Antibody replacements against ribonuclease P protein

The target was the ribonuclease P protein component from Bacteria candidate phyla: MLAKENRLKKKNDFARVMASGGMAGGPWLVLRFVKNQLEVSRAGFVCSKKTAKRAVDRNRIKRQLRESMRRVWLEMATGYDLVLIVRTPLMGQPFDEIQAALEKLLKKARLLKNNN

The starting antibody Fv, with heavy (H:) and light (L:) chains each numbered sequentially: VH: EVQLQESGPSLVKPSQTLSLTCSVTGDSITSAGYSWIRKFPGNKLEYMGYITRRRPPEYHPSLKSRISITRDTSKNQYYLQLNSVTTEDTATYYCARMGDGYWGQGTSVTVSS VL: DIVLTQSPATLSVTPGDSVSLSCRASQSIGLELHWYQQKSHESPRLLIKYASESMSGIPSRFSGSGSGTDFTLSINSVETEDFGMYFCQQILSDPYTFGGGTKLEIK

All structures and binding effects here are computed predictions that experiments would have to confirm.

1. The first candidate, H:R55A/L:Y50Q, was far less likely to bind than the starting baseline, by the model. H:Arg55 in CDR-H2 had hydrogen-bonded to the backbone of target Thr78, while L:Tyr50 in CDR-L2 lay against target Arg16. No reliable pose emerged, perhaps because a hydrogen-bond donor and an aromatic surface were removed together.

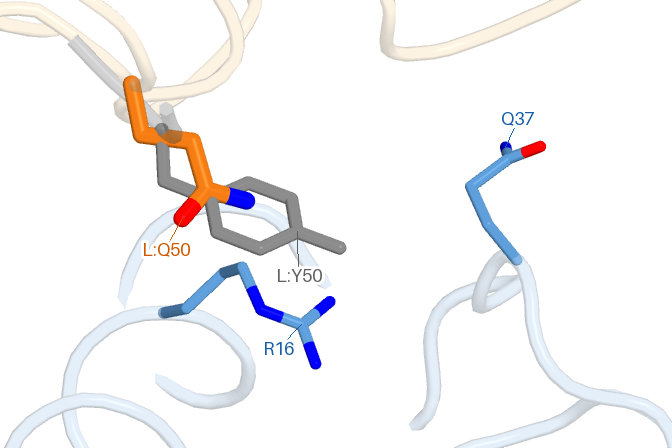
L:Y50Q, with the old side chain gray, the new one orange, and target Arg16 and Gln37 blue. These views use one predicted model apiece and draw its polar contacts as dashes; the text counts only contacts that most of the models share.

2. H:A32G/L:G30S brought a predicted loss. These CDR-H1 and CDR-L1 positions had been peripheral, H:Ala32 brushing target Glu39 and L:Gly30 grazing target Ala19 and Ser20. Such faint contacts did not explain why the candidate could not be placed with confidence, though adding or removing glycine can alter a loop's shape.

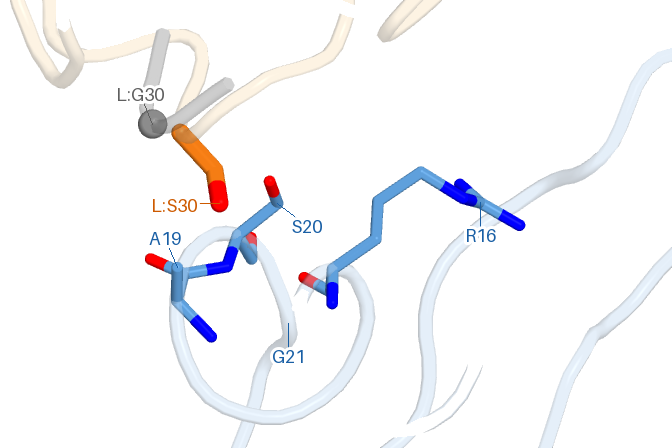
L:G30S overlaid on the earlier pose, with target Arg16, Ala19, Ser20 and Gly21.

3. With H:Y50F/L:D94R, predicted binding was about unchanged, and the baseline stayed. Originally L:Asp94 in CDR-L3 formed a salt bridge with target Lys35, which H:Tyr50 skimmed. The candidate docked differently: H:Phe50 rested on target Pro94, while L:Arg94 bonded through its backbone to target Asp96 and paired with Glu97. The charge reversal may have favored this acidic patch.

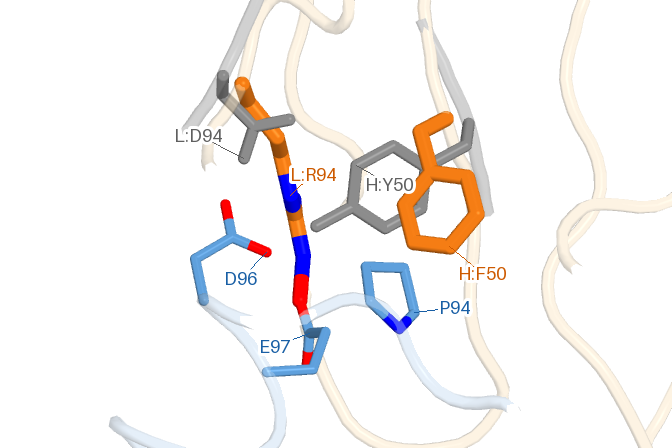
L:D94R and H:Y50F by target Pro94, Asp96 and Glu97, with the old binder overlaid on the new pose.

4. H:G99L/L:Y50W made a much poorer predicted binder. H:Gly99 in CDR-H3 had just reached target Gln37, and L:Tyr50 had leaned on target Arg16. Both replacements added bulk, so crowding at either site might explain the lack of a dependable pose.

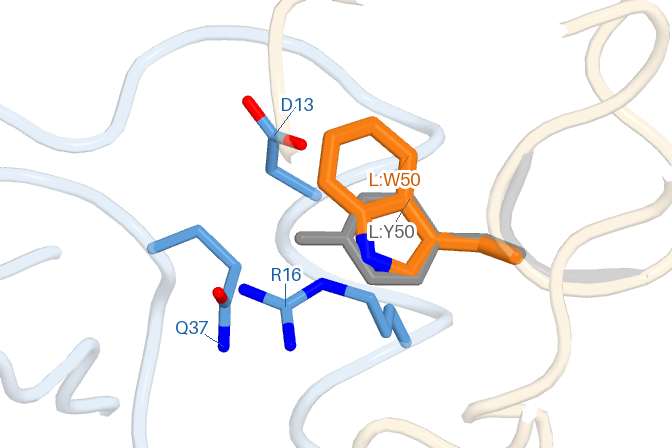
L:Y50W overlaid on the earlier pose, with target Asp13, Arg16 and Gln37.

5. After H:R53S/H:G99N, the modelled interaction got stronger, and this candidate became the baseline. H:Ser53 kept the arginine's backbone hydrogen bond to target Glu39 and added a side-chain bond, a natural role for a hydroxyl beside a carboxylate. H:Asn99 packed against target Gln37, which glycine had only grazed, and H:Arg54 settled onto target Thr78. Either replacement could have supplied the gain.

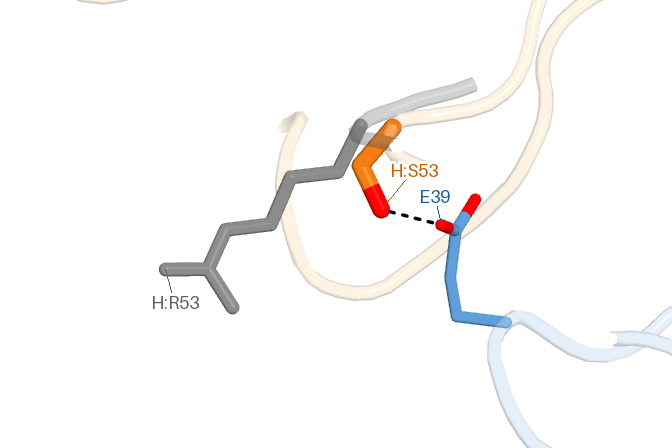
H:R53S with target Glu39.

6. H:N99W/L:E32D produced a large predicted loss. H:Asn99 had rested on target Gln37, while L:Glu32 in CDR-L1 had formed a salt bridge with target Arg16 and a hydrogen bond with Ser20, packing against both. No convincing complex was found. Aspartate kept the charge but may have lacked the reach, and tryptophan may have been too big.

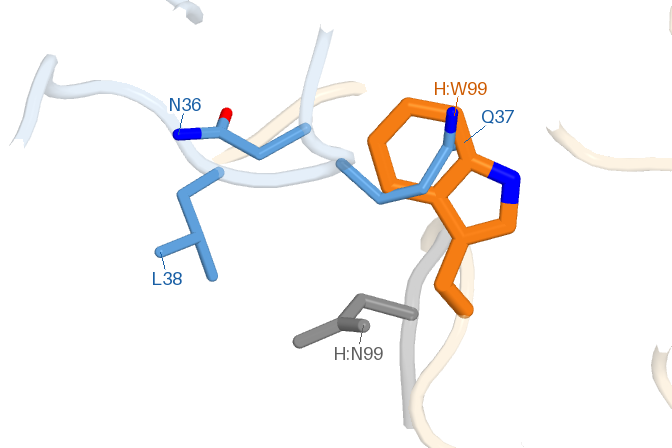
H:N99W overlaid on the earlier pose, with target Asn36, Gln37 and Leu38.

7. H:Y34W/H:R54K was a better predicted binder and was carried forward. Neither H:Tyr34 nor H:Trp34 touched the target consistently. H:Arg54 had packed against target Thr78 but sat near the like charge of Lys113, whereas H:Lys54 only brushed target Glu39 and Thr78. Its neighbor H:Arg55 gained hydrogen bonds to target Thr78 and the Leu38 backbone, plus packing on Thr78, although H:Asn99 loosened from target Gln37. Less repulsion and a better-seated H:Arg55 plausibly helped, but an indirect effect of the tryptophan remained possible.

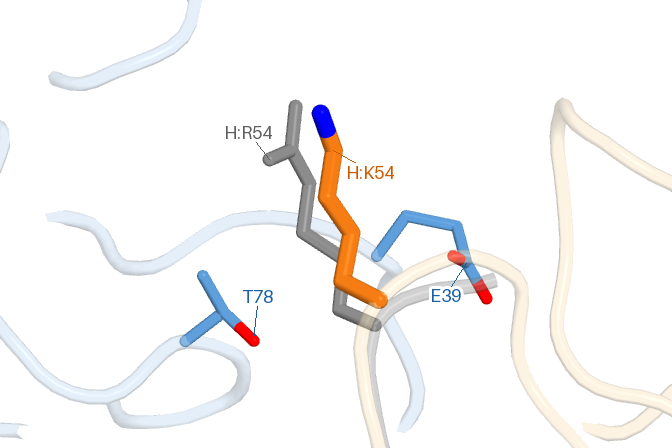
H:R54K with target Glu39 and Thr78.

8. H:T30I/L:L92I weakened the modelled interaction. H:Thr30 had lightly touched target Glu39, but isoleucine made no lasting contact. L:Leu92 had skimmed target Ser20, Val34 and Lys35, while L:Ile92 reached only Ser20. These marginal contacts offered only a thin explanation.

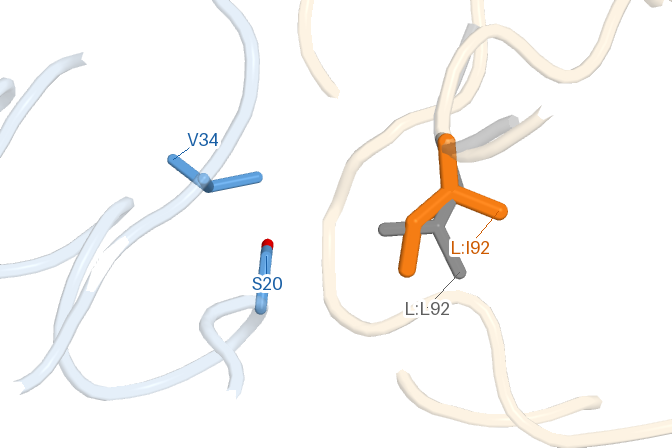
L:L92I with target Ser20 and Val34.

9. By the model, H:N99Y/L:L92Y was much less likely to bind. H:Tyr99 pressed on target Leu38, where asparagine had brushed Gln37 and Leu38, and L:Tyr92 retained only the faint contact with target Ser20. Elsewhere, H:Gly33 lost its backbone hydrogen bond to target Glu39, and L:Glu32 stopped packing against target Val34. The larger rings may have pushed established contacts apart.

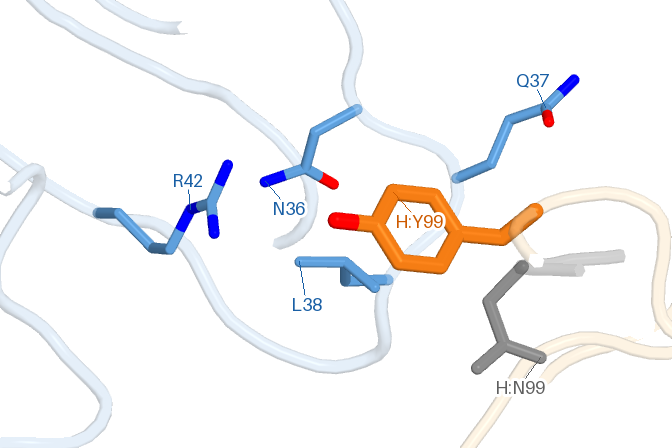
H:N99Y with target Asn36, Gln37, Leu38 and Arg42.

10. For H:G33H/H:R55H, the predicted loss was large. The H:Gly33 backbone had bonded to target Glu39, and H:Arg55 had held target Leu38 and Thr78 through hydrogen bonds. The candidate had no trustworthy pose. Histidine may have been too bulky for the first site, too short for the second, or both.

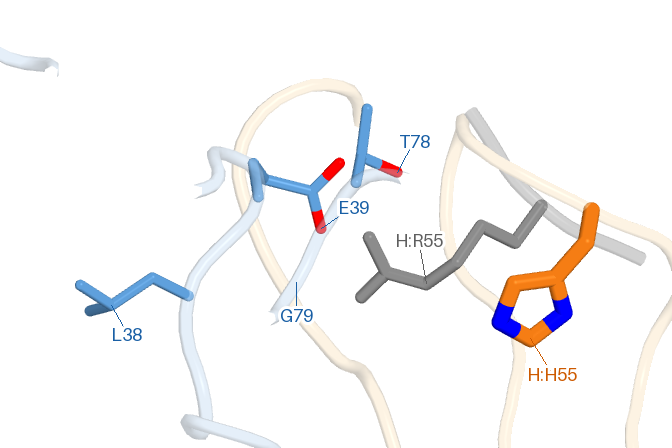
H:R55H overlaid on the earlier pose, with target Leu38, Glu39, Thr78 and Gly79.

11. The CDR-L3 pair L:I91Y/L:Y96R gave a far poorer predicted binder. L:Tyr91 packed against target Lys35 and Gln37, where isoleucine had only grazed Gln37. L:Arg96 kept the old tyrosine's light touch on target Gln37 but not on Lys35. Target Gln37 also gained packing from H:Asn99 and a hydrogen bond from L:His34, yet H:Arg55 lost its bond to the target Leu38 backbone. That loss, or added positive charge near target Lys35, may have outweighed the new contacts.

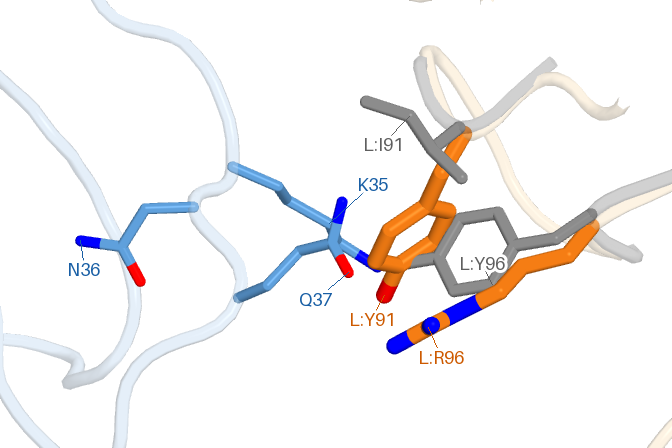
L:I91Y and L:Y96R with target Lys35, Asn36 and Gln37.

12. H:G101Q/L:E32Q yielded a predicted gain and became the baseline. H:Gln101 just reached target Gln37, where glycine had made no stable contact. L:Gln32 still packed against target Arg16, Ser20 and Val34, but exchanged glutamate's Arg16 salt bridge and Ser20 hydrogen bond for hydrogen bonds to Arg16 and the Lys35 backbone. Unlike a carboxylate, an amide can both donate and accept hydrogen bonds, which may have suited this spot, though neither replacement was tested alone.

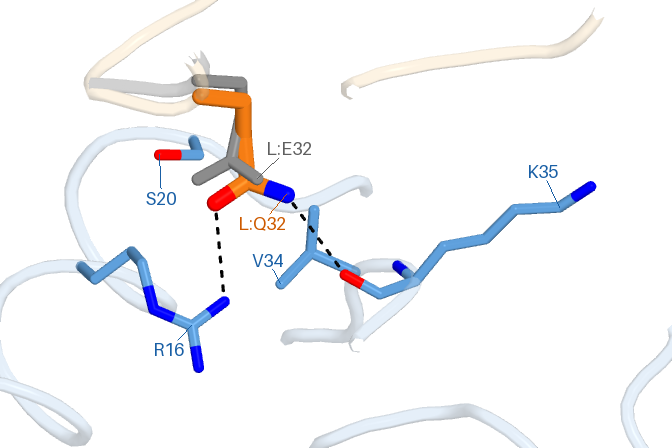
L:E32Q with target Arg16, Ser20, Val34 and Lys35.

13. With L:I29L/L:Q32N, the modelled interaction got weaker. L:Leu29 lost isoleucine's slight contact with target Ser20. L:Asn32 lay against target Arg16 and bonded to Ser20, but gave up glutamine's bonds to Arg16 and Lys35 and its packing on Ser20 and Val34. The L:Leu31 backbone also let go of target Ser20. The shorter amide probably could not span the target's helix and strand.

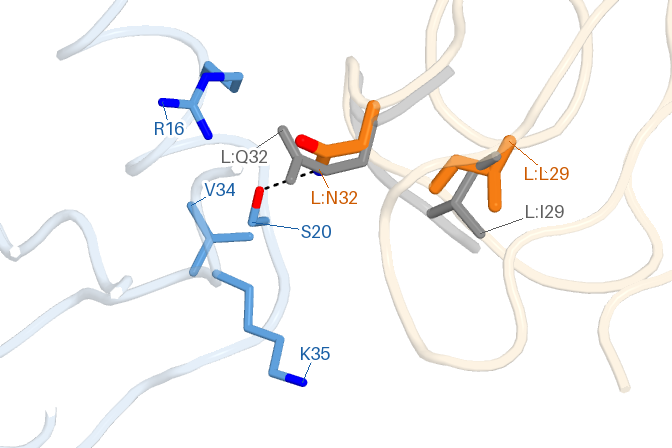
L:Q32N and L:I29L with target Arg16, Ser20, Val34 and Lys35.

14. H:A32G/H:N99F led to a steep predicted loss. H:Ala32 had skimmed target Glu39, and H:Asn99 had lightly met target Gln37 and Leu38. The candidate could not be reliably positioned. Phenylalanine echoed leucine, tryptophan and tyrosine at H:99, suggesting limited room, although H:A32G had also appeared in an earlier loss.

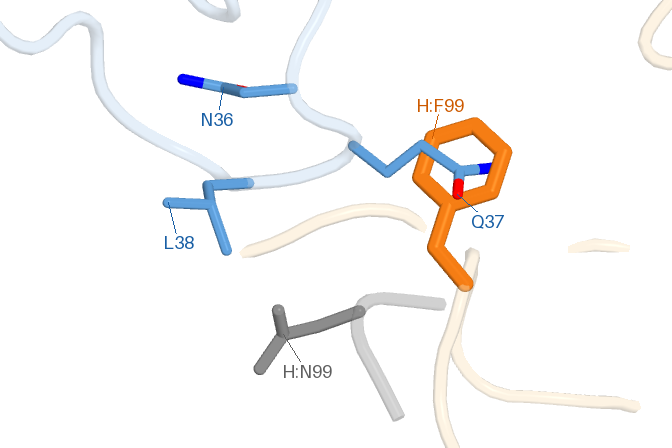
H:N99F overlaid on the earlier pose, with target Asn36, Gln37 and Leu38.

15. H:R55Q/L:L92I left the antibody far less likely to bind, by the model. H:Gln55 merely brushed target Thr78, losing arginine's packing there and its hydrogen bonds to Leu38 and Thr78. L:Ile92 kept leucine's faint contacts with target Ser20, Val34 and Lys35. The contacts therefore pointed toward the missing arginine, without proving it responsible.

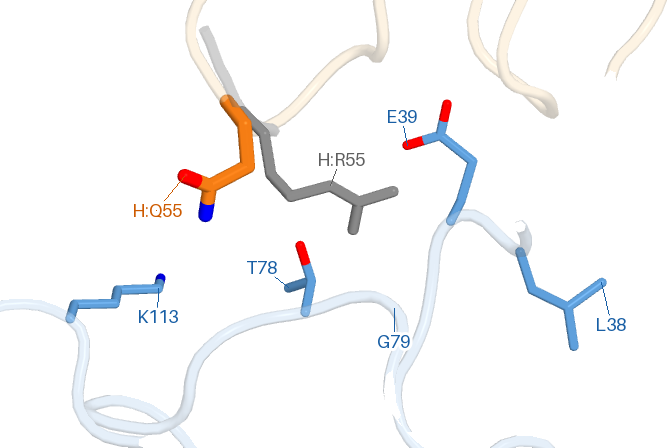
H:R55Q with target Leu38, Glu39, Thr78, Gly79 and Lys113.

16. H:G33R/L:D94Y made the modelled interaction much weaker. In place of glycine's backbone bond to target Glu39, H:Arg33 bonded to the target Leu38 backbone and packed against Leu38 and Glu39. H:Arg55 lost its own Leu38 bond, along with its packing on target Thr78 and its bond to that side chain, suggesting that the arginines competed. L:Tyr94 gave up the salt bridge to target Lys35 and found no steady partner.

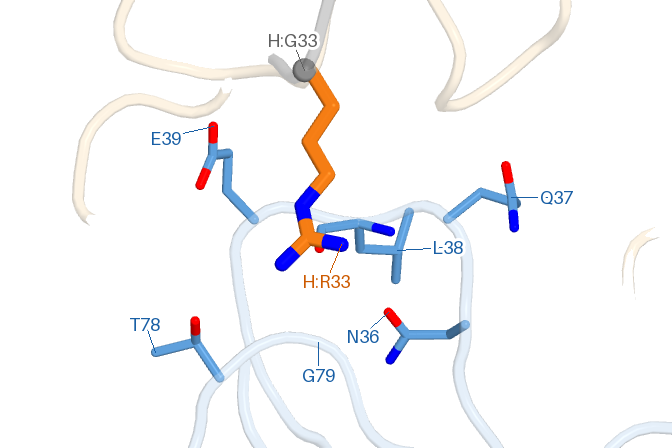
H:G33R with target Asn36, Gln37, Leu38, Glu39, Thr78 and Gly79.

The best design was candidate 12, carrying H:Y34W/H:R53S/H:R54K/H:G99N/H:G101Q/L:E32Q. It was a far better predicted binder than the start, with a confidently modelled interface.

Its sequence: VH: EVQLQESGPSLVKPSQTLSLTCSVTGDSITSAGWSWIRKFPGNKLEYMGYITSKRPPEYHPSLKSRISITRDTSKNQYYLQLNSVTTEDTATYYCARMNDQYWGQGTSVTVSS VL: DIVLTQSPATLSVTPGDSVSLSCRASQSIGLQLHWYQQKSHESPRLLIKYASESMSGIPSRFSGSGSGTDFTLSINSVETEDFGMYFCQQILSDPYTFGGGTKLEIK

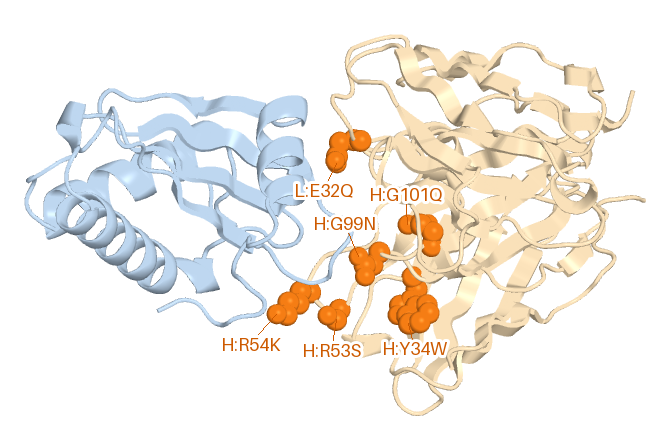
The whole final complex, with the target pale blue, the binder pale orange, and side chains that differ from the start as orange spheres.

On the heavy chain, the predictions favored hydrogen bonds to the target's loops. That meant small residues at target Glu39, namely H:Gly33 and the hydroxyl-bearing H:Ser53, and the long donor H:Arg55 reaching target Leu38 and Thr78. Nearby, H:Met98, L:Ile91 and L:Tyr96 supplied nonpolar and aromatic packing around target Gln37.

On the light chain, they favored a glutamine-length amide at L:32, linking target Arg16 to the Lys35 backbone. The aromatic L:Tyr50 and aliphatic L:Leu31 lay against target Arg16, the L:Leu31 backbone bonded to target Ser20, and the acidic L:Asp94 paired with target Lys35.

Because replacements came in pairs, single-position rules remained inferences. Still, the predictions disfavored candidates with large hydrophobic residues at H:99, bulk at H:33, shorter side chains at H:55 or L:32, or a replacement for L:Tyr50. They also disfavored new packing that came at the expense of the existing hydrogen bonds to target Leu38 and Glu39.